# Shaping a minibinder for a peptidoglycan-associated protein

The target is a peptidoglycan-associated protein from a Deltaproteobacteria bacterium.

Target sequence: MKRVGIARWAVLAAGMLVFAQVGCQSKGTSKSDSSSQTGSEFDQGAADSAGSGSRKPVSLETVYFAFNRYDISADAGSKLKENADAIREHADWGTVVVEGNTDERGSEEYNLALGERRANATKRYLVDLGVPASRLRTVSFGETRPAVAGHDESAWRYNRRCDFKTDT

Starting binder: SEKLLQKQMQYIQFKIQERIMTREIMEFMNNGLDDMEEFEELLEEYEEFQDAFQKFKKEFKEFLNQ

In silico complex, binder last:
């Protein structure tokens, strides 16, 4: 690449600093409704009844990512090991969808691409753990499906994630 | 007013720079990461840029609320 050294964005920052001194105190940073859980628990007619009427569905664990990263951390790998075991034990789930998500920073196009990379890395990791590729599908939502509303790391850390849906 | 216009222009410059940097990152990702050191430097630059942009957004929101 033609870029050497680090000054490119710093040169632009010099121009921007002329105006950054006009700040006001932040006061309207409304905290999100930390209880924004809509409780949209829904029972479509996937009641496989029956034999196990009180059986609770097995949840697959969400995995998380650092800003701008799509590599699988050690913590995420441990969770994916548990998810892989669960997926192999549950042929009745059919296809499991890996949903890639990002926080709000960046362009929408970039975040769609980053979410896709996260979902694909997650799928590849599960395949390496023995999950058949035919059991897994990927989709990216980019920044459009936040798990936690907010405009700082307290929300963003929960939005940089892959979720799992079982096709039941 | 003149101060509002200046902040709006600065916001636009931040958004243009954001698009440039994220496009550059996407190009590295799509081309197989031939130079991991340069890619990591770009990611670090982008993180610093985002810190500055988030600080500006907070200050601009405060300006609008006075």
């Amino acid at each position: 690449m033609k870029r050497v050294g680090i000054a490119r964005w710093a040169v632009l920052a010099a121009g921007m600093l002329v105006f950054a001194q006009v700040g006001c105190q932040s006061k309207g940073t409304s905290k999100s409704d930390s209880s924004s859980q809509t409780g949209s628990e829904f029972d479509q007619g996937a009641a496989d009844s029956a034999g196990s009427g009180s059986r609770k569905p097995v949840s697959l664990e969400t995995v998380y990512f650092a800003f701008n990263r799509y590599d699988i951390s050690a913590d995420a790998g441990s969770k994916l090991k548990e998810n892989a075991d669960a997926i192999r034990e549950h042929a009745d789930w059919g296809t499991v969808v890996v949903e890639g998500n990002t926080d709000e920073r960046g362009s929408e196009e970039y975040n769609l691409a980053l979410g896709e990379r996260r979902a694909n890395a997650t799928k590849r990791y599960l395949v390496d753990l023995g999950v058949p590729a035919s059991r897994l599908r990927t989709v990216s939502f980019g920044e459009t499906r936040p798990a936690v509303a907010g405009h700082d790391e307290s929300a963003w850390r929960y939005n940089r994630r892959c979720d799992f849906k079982t096709d039941t | 007013s003149e101060k509002l216009l200046q902040k709006q222009m600065q916001y636009i410059q931040f958004k243009i720079q954001e698009r440039i940097m994220t496009r550059e990152i996407m190009e590295f990702m799509n081309n197989g990461l031939d130079d991991m050191e340069e890619f990591e430097e770009l990611l670090e630059e982008y993180e610093e840029f985002q810190d500055a942009f988030q600080k500006f957004k907070k200050e601009f929101k405060e300006f609008l609320n006075q």

All structures and effects here come from computer predictions rather than measurements, and real binding may differ.

## 1. Positions 7, 22 and 45

What would you expect from mutating the binder's lysine 7 to phenylalanine, threonine 22 to glutamate and glutamate 45 to glutamine? Stronger binding is predicted, and this becomes the best design so far.

Thr22, in the first helix, only rests against the target's Tyr110. The longer Glu22 keeps that contact and hydrogen bonds to the backbone and side chain of the target's Ser107. Position 7 makes no lasting contact either way, and position 45 only grazes the target. Glu22 is the likeliest contributor, though the mutations arrive together and the binder shifts.

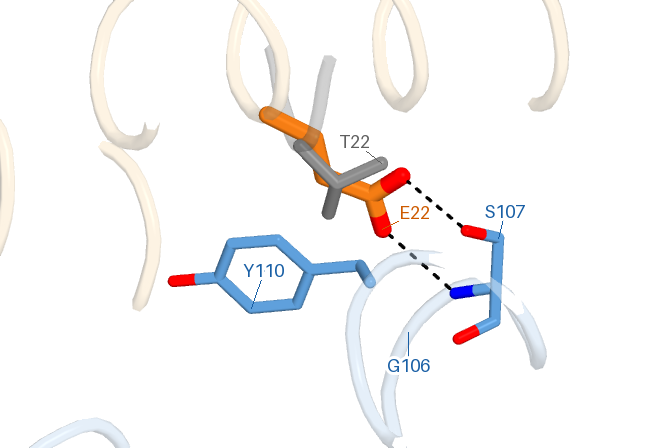
Threonine 22 to glutamate beside Gly106, Ser107 and Tyr110, with the old side chain gray, the new one orange and target residues blue. The close-ups each come from a single predicted structure, whose polar contacts are dashed; some don't hold up in repeat predictions, and the text doesn't count them.

## 2. Position 36

How would you rate methionine 36 to valine? Neutral, most likely, so it is not kept. This position lies in the loop between the binder's helices, where neither side chain holds a contact with the target.

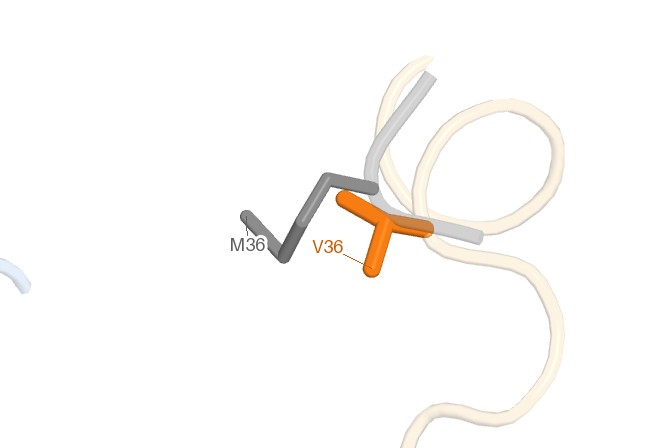
Methionine 36 to valine, with no target residue near enough to show.

## 3. Position 46

Does the tyrosine 46 to valine variant gain or lose affinity? It is predicted to lose a great deal.

From the second helix, Tyr46 spans the target's Phe67, Asn68 and Tyr110. Valine reaches only Phe67, and the binder moves. A small branched side chain probably cannot bridge these separate stretches of the target as an aromatic ring does.

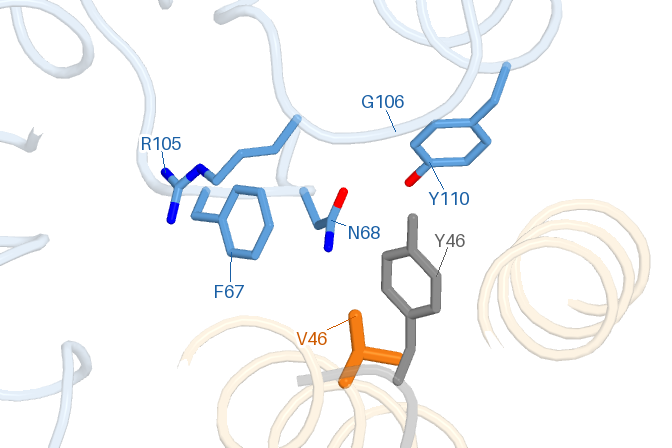
Tyrosine 46 to valine near the target's Phe67, Asn68 and Tyr110.

## 4. Position 30

What might asparagine 30 to tyrosine do to binding? Probably strengthen it, and Tyr30 joins the best design so far.

The first helix trades a hydrogen bond to the target's Arg117 for ring contact with its Ala113. As the binder settles, its Met26 reaches the target's Glu109 and its Leu43 backbone hydrogen bonds to the target's Asn68. The benefit may come from covering alanine's nonpolar surface, or from the repositioning.

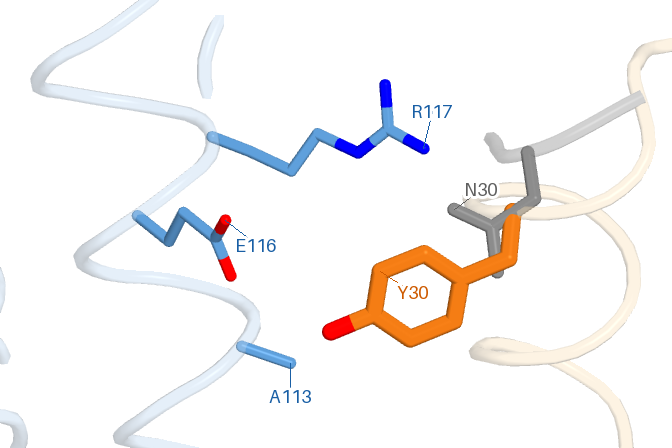
Asparagine 30 to tyrosine near the target's Ala113, Glu116 and Arg117.

## 5. Position 55

Is lysine 55 to phenylalanine helpful or harmful? Most likely neither, and Lys55 stays. The binder shifts, but neither residue at this second-helix position engages the target consistently, so the ring seems to have nothing to cover.

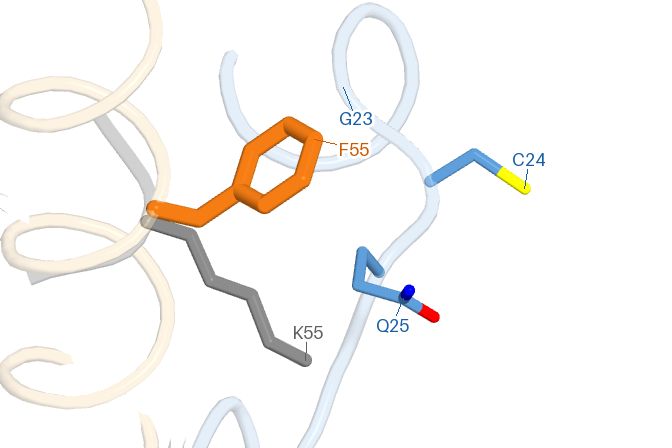
Lysine 55 to phenylalanine, with the target's Gly23, Cys24 and Gln25.

## 6. Positions 25, 38 and 50

Is affinity gained or lost with isoleucine 25 to tyrosine, glutamate 38 to serine and glutamine 50 to methionine? The prediction is far worse, with no reliable placement of the binder.

Beforehand, Ile25 sits against the target's Tyr110 and Gln50 against its Phe67, while Glu38 only brushes its Arg3. A bulky tyrosine at 25 might crowd the interface, but no single mutation can be blamed.

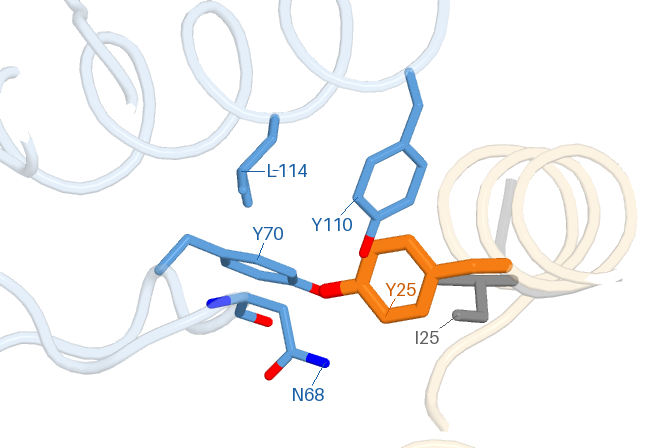
Isoleucine 25 to tyrosine, overlaid on the earlier pose, near the target's Asn68, Tyr70, Tyr110 and Leu114.

## 7. Positions 22, 30 and 52

What should we expect from glutamate 22 to threonine, tyrosine 30 to asparagine and alanine 52 to phenylalanine? Much weaker predicted binding.

Thr22 gives up the hydrogen bonds to the target's Ser107, and Asn30 loses the contact with its Ala113. The binder's Tyr46 also leaves the target's Tyr110. Phe52 finds the target's Trp9, but its own effect cannot be separated from the two reversals.

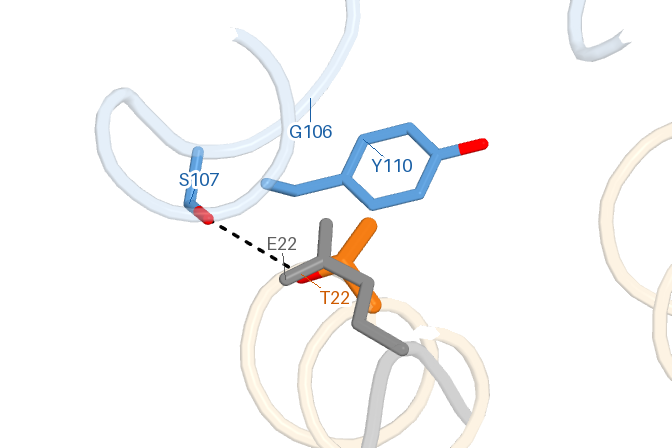
Glutamate 22 to threonine beside the target's Gly106, Ser107 and Tyr110.

## 8. Position 50

How does glutamine 50 to tyrosine rate? Harmful, most likely.

Tyrosine keeps glutamine's contact with the target's Phe67, reaches its Arg105 and hydrogen bonds to its Gly106 backbone. But the binder shifts, separating its Glu18 from the target's Gly106, its Gln54 from Trp156 and its Leu43 backbone from Asn68. The larger ring appears to cost more elsewhere than it gains locally.

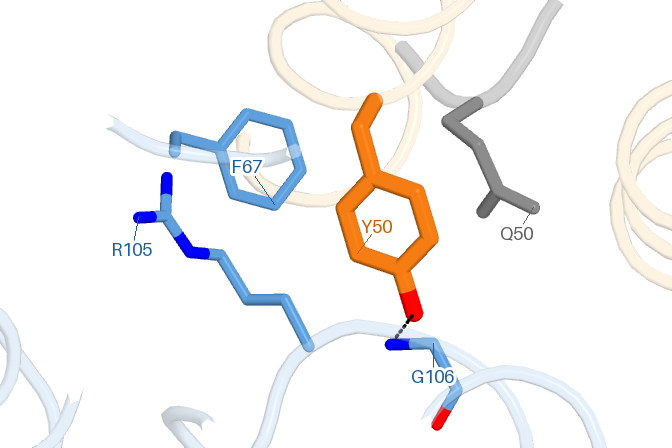
Glutamine 50 to tyrosine near the target's Phe67, Arg105 and Gly106.

## 9. Positions 14, 22 and 59

Does affinity rise or fall with phenylalanine 14 to isoleucine, glutamate 22 to valine and glutamate 59 to phenylalanine? It is expected to fall sharply, and the binder's position becomes uncertain.

Phe14 only skims the target's Phe19, and Glu59 has no lasting partner. Valine's side chain cannot replace Glu22's hydrogen bonds to the target's Ser107, making it the main suspect, though an unproven one.

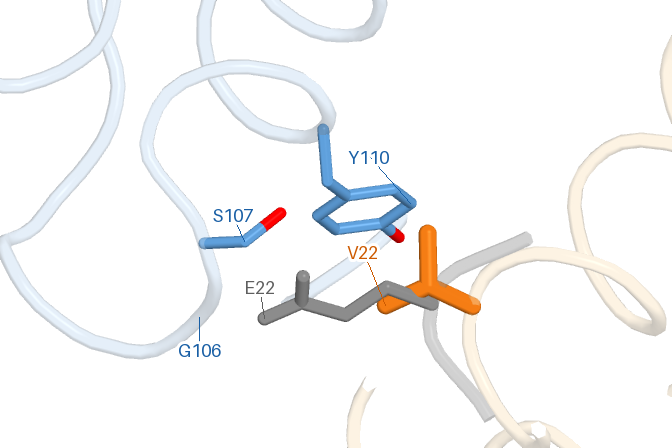
Glutamate 22 to valine beside the target's Gly106, Ser107 and Tyr110.

## 10. Positions 36 and 59

What would methionine 36 to valine and glutamate 59 to tyrosine do together? Probably strengthen binding, and both enter the best design so far.

Val36 still has no steady partner. Tyr59, late in the second helix, lies against the target's Gly23 and Cys24, small residues that a flat ring can cover. The binder shifts, and its loop residue Asp34 gains a hydrogen bond to the target's Tyr70 and a salt bridge with its Arg117. Since Val36 alone was neutral in an earlier design, Tyr59 is the likelier cause.

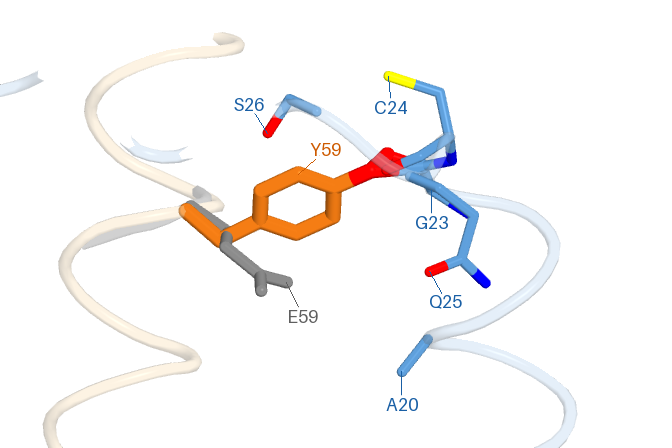
Glutamate 59 to tyrosine, with the old binder overlaid on the new pose, near the target's Gly23, Cys24 and Gln25.

## 11. Positions 17, 21 and 26

How would you judge glutamine 17 to valine, methionine 21 to tyrosine and methionine 26 to tyrosine? Very harmful, by prediction.

Gln17 lies along the target's Trp9, Leu12 and Met16, and Met21 also meets Trp9. Their replacements touch the target's Ala14 and Val11 instead. Tyr26 keeps the target's Ala113 but loses its Glu109 and Tyr110. The original flexible side chains may follow these surfaces better, though their individual roles remain unresolved.

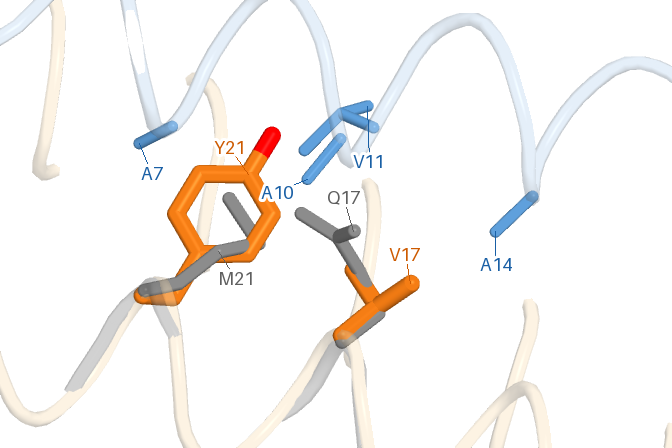
Glutamine 17 to valine and methionine 21 to tyrosine, with the old binder overlaid on the new pose, near the target's Val11 and Ala14.

## 12. Positions 17 and 22

Does a variant with glutamine 17 to leucine and glutamate 22 to tyrosine gain affinity or lose it? A large loss is predicted, with no dependable binding arrangement.

Leucine could plausibly suit the greasy target surface that Gln17 touches. Tyrosine is a bulky, uncharged substitute for the carboxylate at the target's Ser107, so suspicion leans toward position 22.

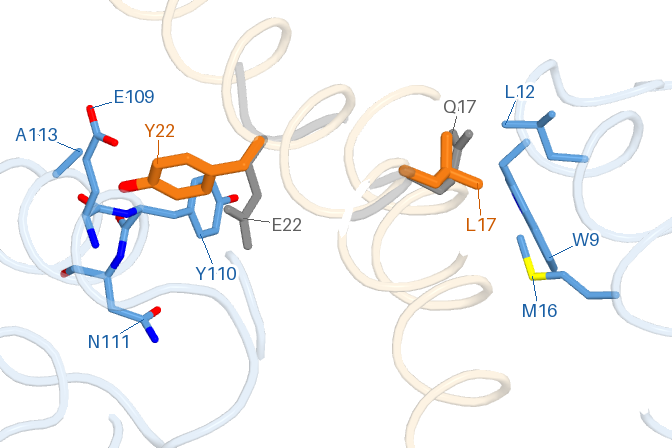
Glutamine 17 to leucine and glutamate 22 to tyrosine, overlaid on the earlier pose, near the target's Trp9, Leu12, Met16 and Tyr110.

## 13. Positions 17 and 24

What would you expect of glutamine 17 to methionine with glutamate 24 to aspartate? Probably little change in binding, and neither is kept.

Met17 covers the same target residues as glutamine: Trp9, Leu12 and Met16. Asp24 preserves the salt bridge with the target's Arg8 and adds a hydrogen bond to its Trp9, without evident benefit. Keeping reach at 17 and charge at 24 may be enough.

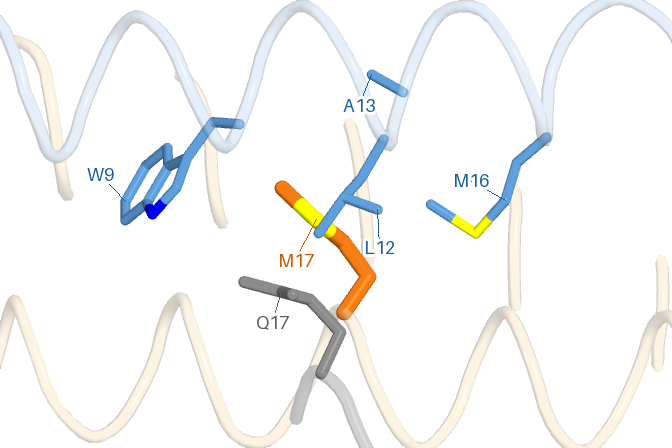
Glutamine 17 to methionine beside the target's Trp9, Leu12 and Met16.

## 14. Positions 25 and 45

How do isoleucine 25 to glutamate and glutamine 45 to aspartate rate? Most likely very harmful, as the binder cannot be placed with confidence.

Gln45 only grazes the target's Arg8 and Trp9, whereas Ile25 offers a nonpolar surface to its Tyr110. Burying a charge there could be costly, although Asp45 may share the blame.

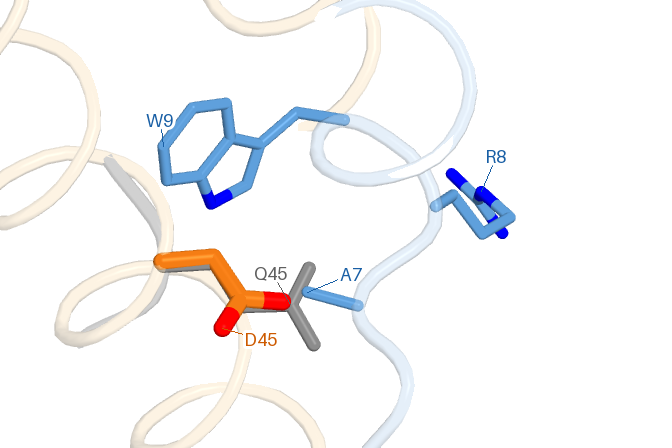
Glutamine 45 to aspartate, overlaid on the earlier pose, near the target's Ala7, Arg8 and Trp9.

## 15. Position 22

Is affinity won or lost with glutamate 22 to aspartate? Lost, according to the prediction.

Aspartate keeps the hydrogen bonds to the target's Ser107 and the contact with its Tyr110, but no longer nestles against the serine. The binder's Gln17 also loses the target's Leu12. With the charge unchanged, the result suggests that glutamate's extra carbon improves the fit.

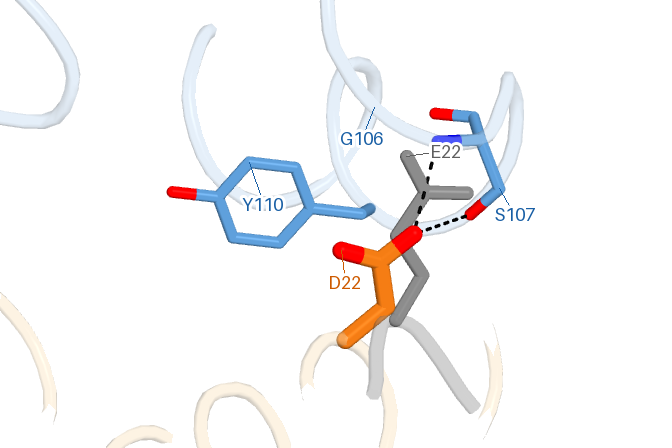
Glutamate 22 to aspartate beside the target's Gly106, Ser107 and Tyr110.

## 16. Positions 25 and 45

What might isoleucine 25 to phenylalanine and glutamine 45 to leucine do to binding? Probably weaken it.

Phe25 still meets the target's Tyr110, and Leu45 makes fuller contact with its Trp9. However, the binder moves and its Asp34 loses the target's Tyr70 and Arg117. The added nonpolar contact seems not to repay that loss, whichever mutation causes it.

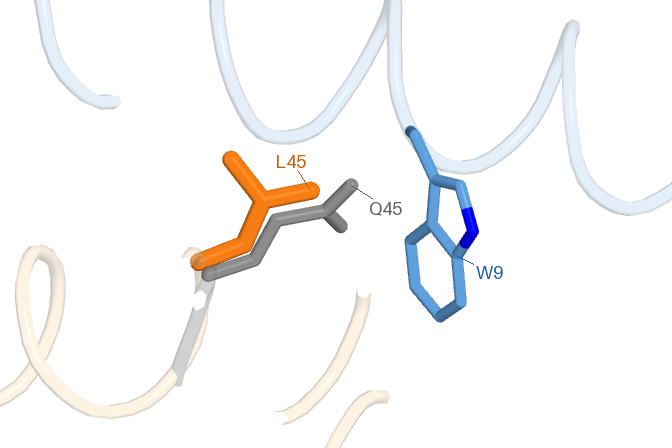
Glutamine 45 to leucine, with the old binder overlaid on the new pose, beside the target's Trp9.

## 17. Position 18

How would you rate glutamate 18 to phenylalanine? Very harmful, most likely.

Glu18, in the first helix, rests against the target's Gly106, while phenylalanine finds no steady partner. The binder shifts, and its Asp34 again loses the target's Tyr70 and Arg117. A rigid ring may fit poorly against this loop's polar backbone.

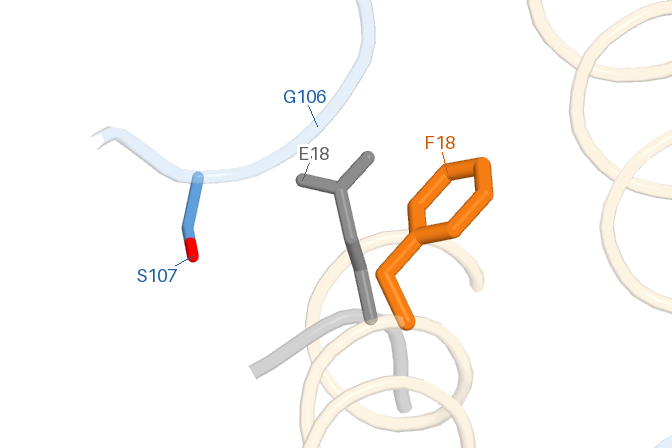
Glutamate 18 to phenylalanine near the target's Gly106 and Ser107.

## 18. Positions 34 and 42

Does affinity go up or down with aspartate 34 to proline and leucine 42 to valine? It is predicted to go down.

Proline cannot make Asp34's hydrogen bond to the target's Tyr70 or its salt bridge with Arg117, and the binder's Phe39 also leaves Tyr70. Leu42 only skims the target's Arg8, while Val42 settles against its Trp9. The lost loop contacts are the likelier explanation, though neither mutation is tested alone.

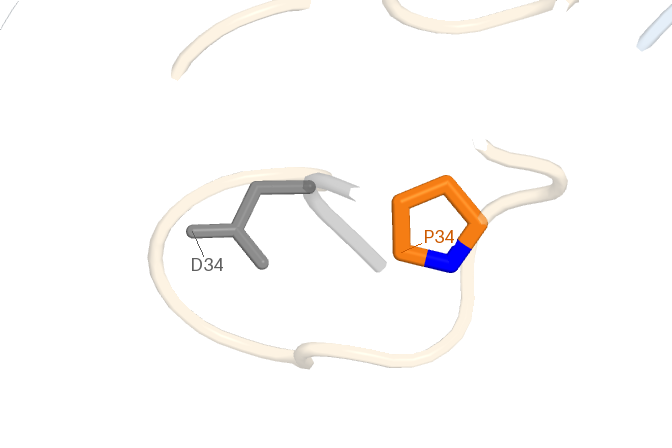
Aspartate 34 to proline, with the old binder overlaid on the new pose and no target residue near enough to show.

## What this target wants

The best design overall is variant 10, carrying Phe7, Glu22, Tyr30, Val36, Gln45 and Tyr59. It is predicted to bind far better than the starting binder, with a confidently modelled interface.

Final binder: SEKLLQFQMQYIQFKIQERIMEREIMEFMYNGLDDVEEFEELLEQYEEFQDAFQKFKKYFKEFLNQ

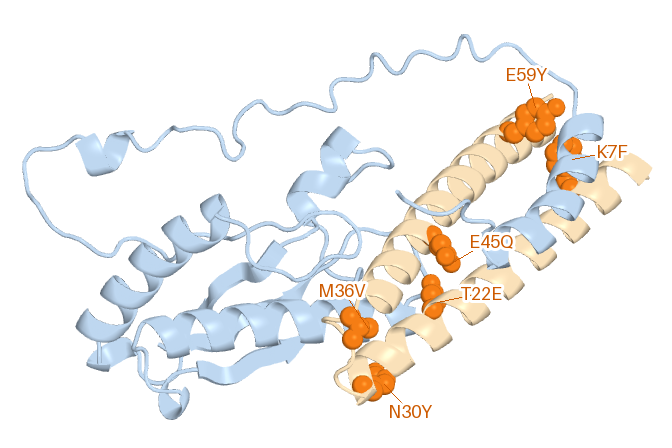
The final complex, with the target pale blue, the binder pale orange and side chains that differ from the start as orange spheres.

The predictions favor a binder that surrounds the target's Tyr110 and neighboring loops. Single mutations give the clearest evidence: Glu22 for hydrogen bonds to the target's Ser107, aromatic Tyr46 to span its Phe67, Asn68 and Tyr110, and Glu18 and Gln50, rather than rings, beside its Gly106 and Phe67. Tyr30 also helps when introduced, though its contact with the target's Ala113 is not prominent in the final complex.

With less certainty, they favor nonpolar Ile25 and Met26 against the target's Tyr110, Asp34 for its Tyr70 and Arg117, and Tyr59 over its Gly23 and Cys24. Along the target's Arg8 to Met16 stretch, flexible side chains at binder positions 17 and 21 and an acid at 24 seem suitable.

The modelled results argue against shortening residues 22 or 46, placing charge or extra bulk at 25, and adding contacts that displace existing ones, especially those of Asp34.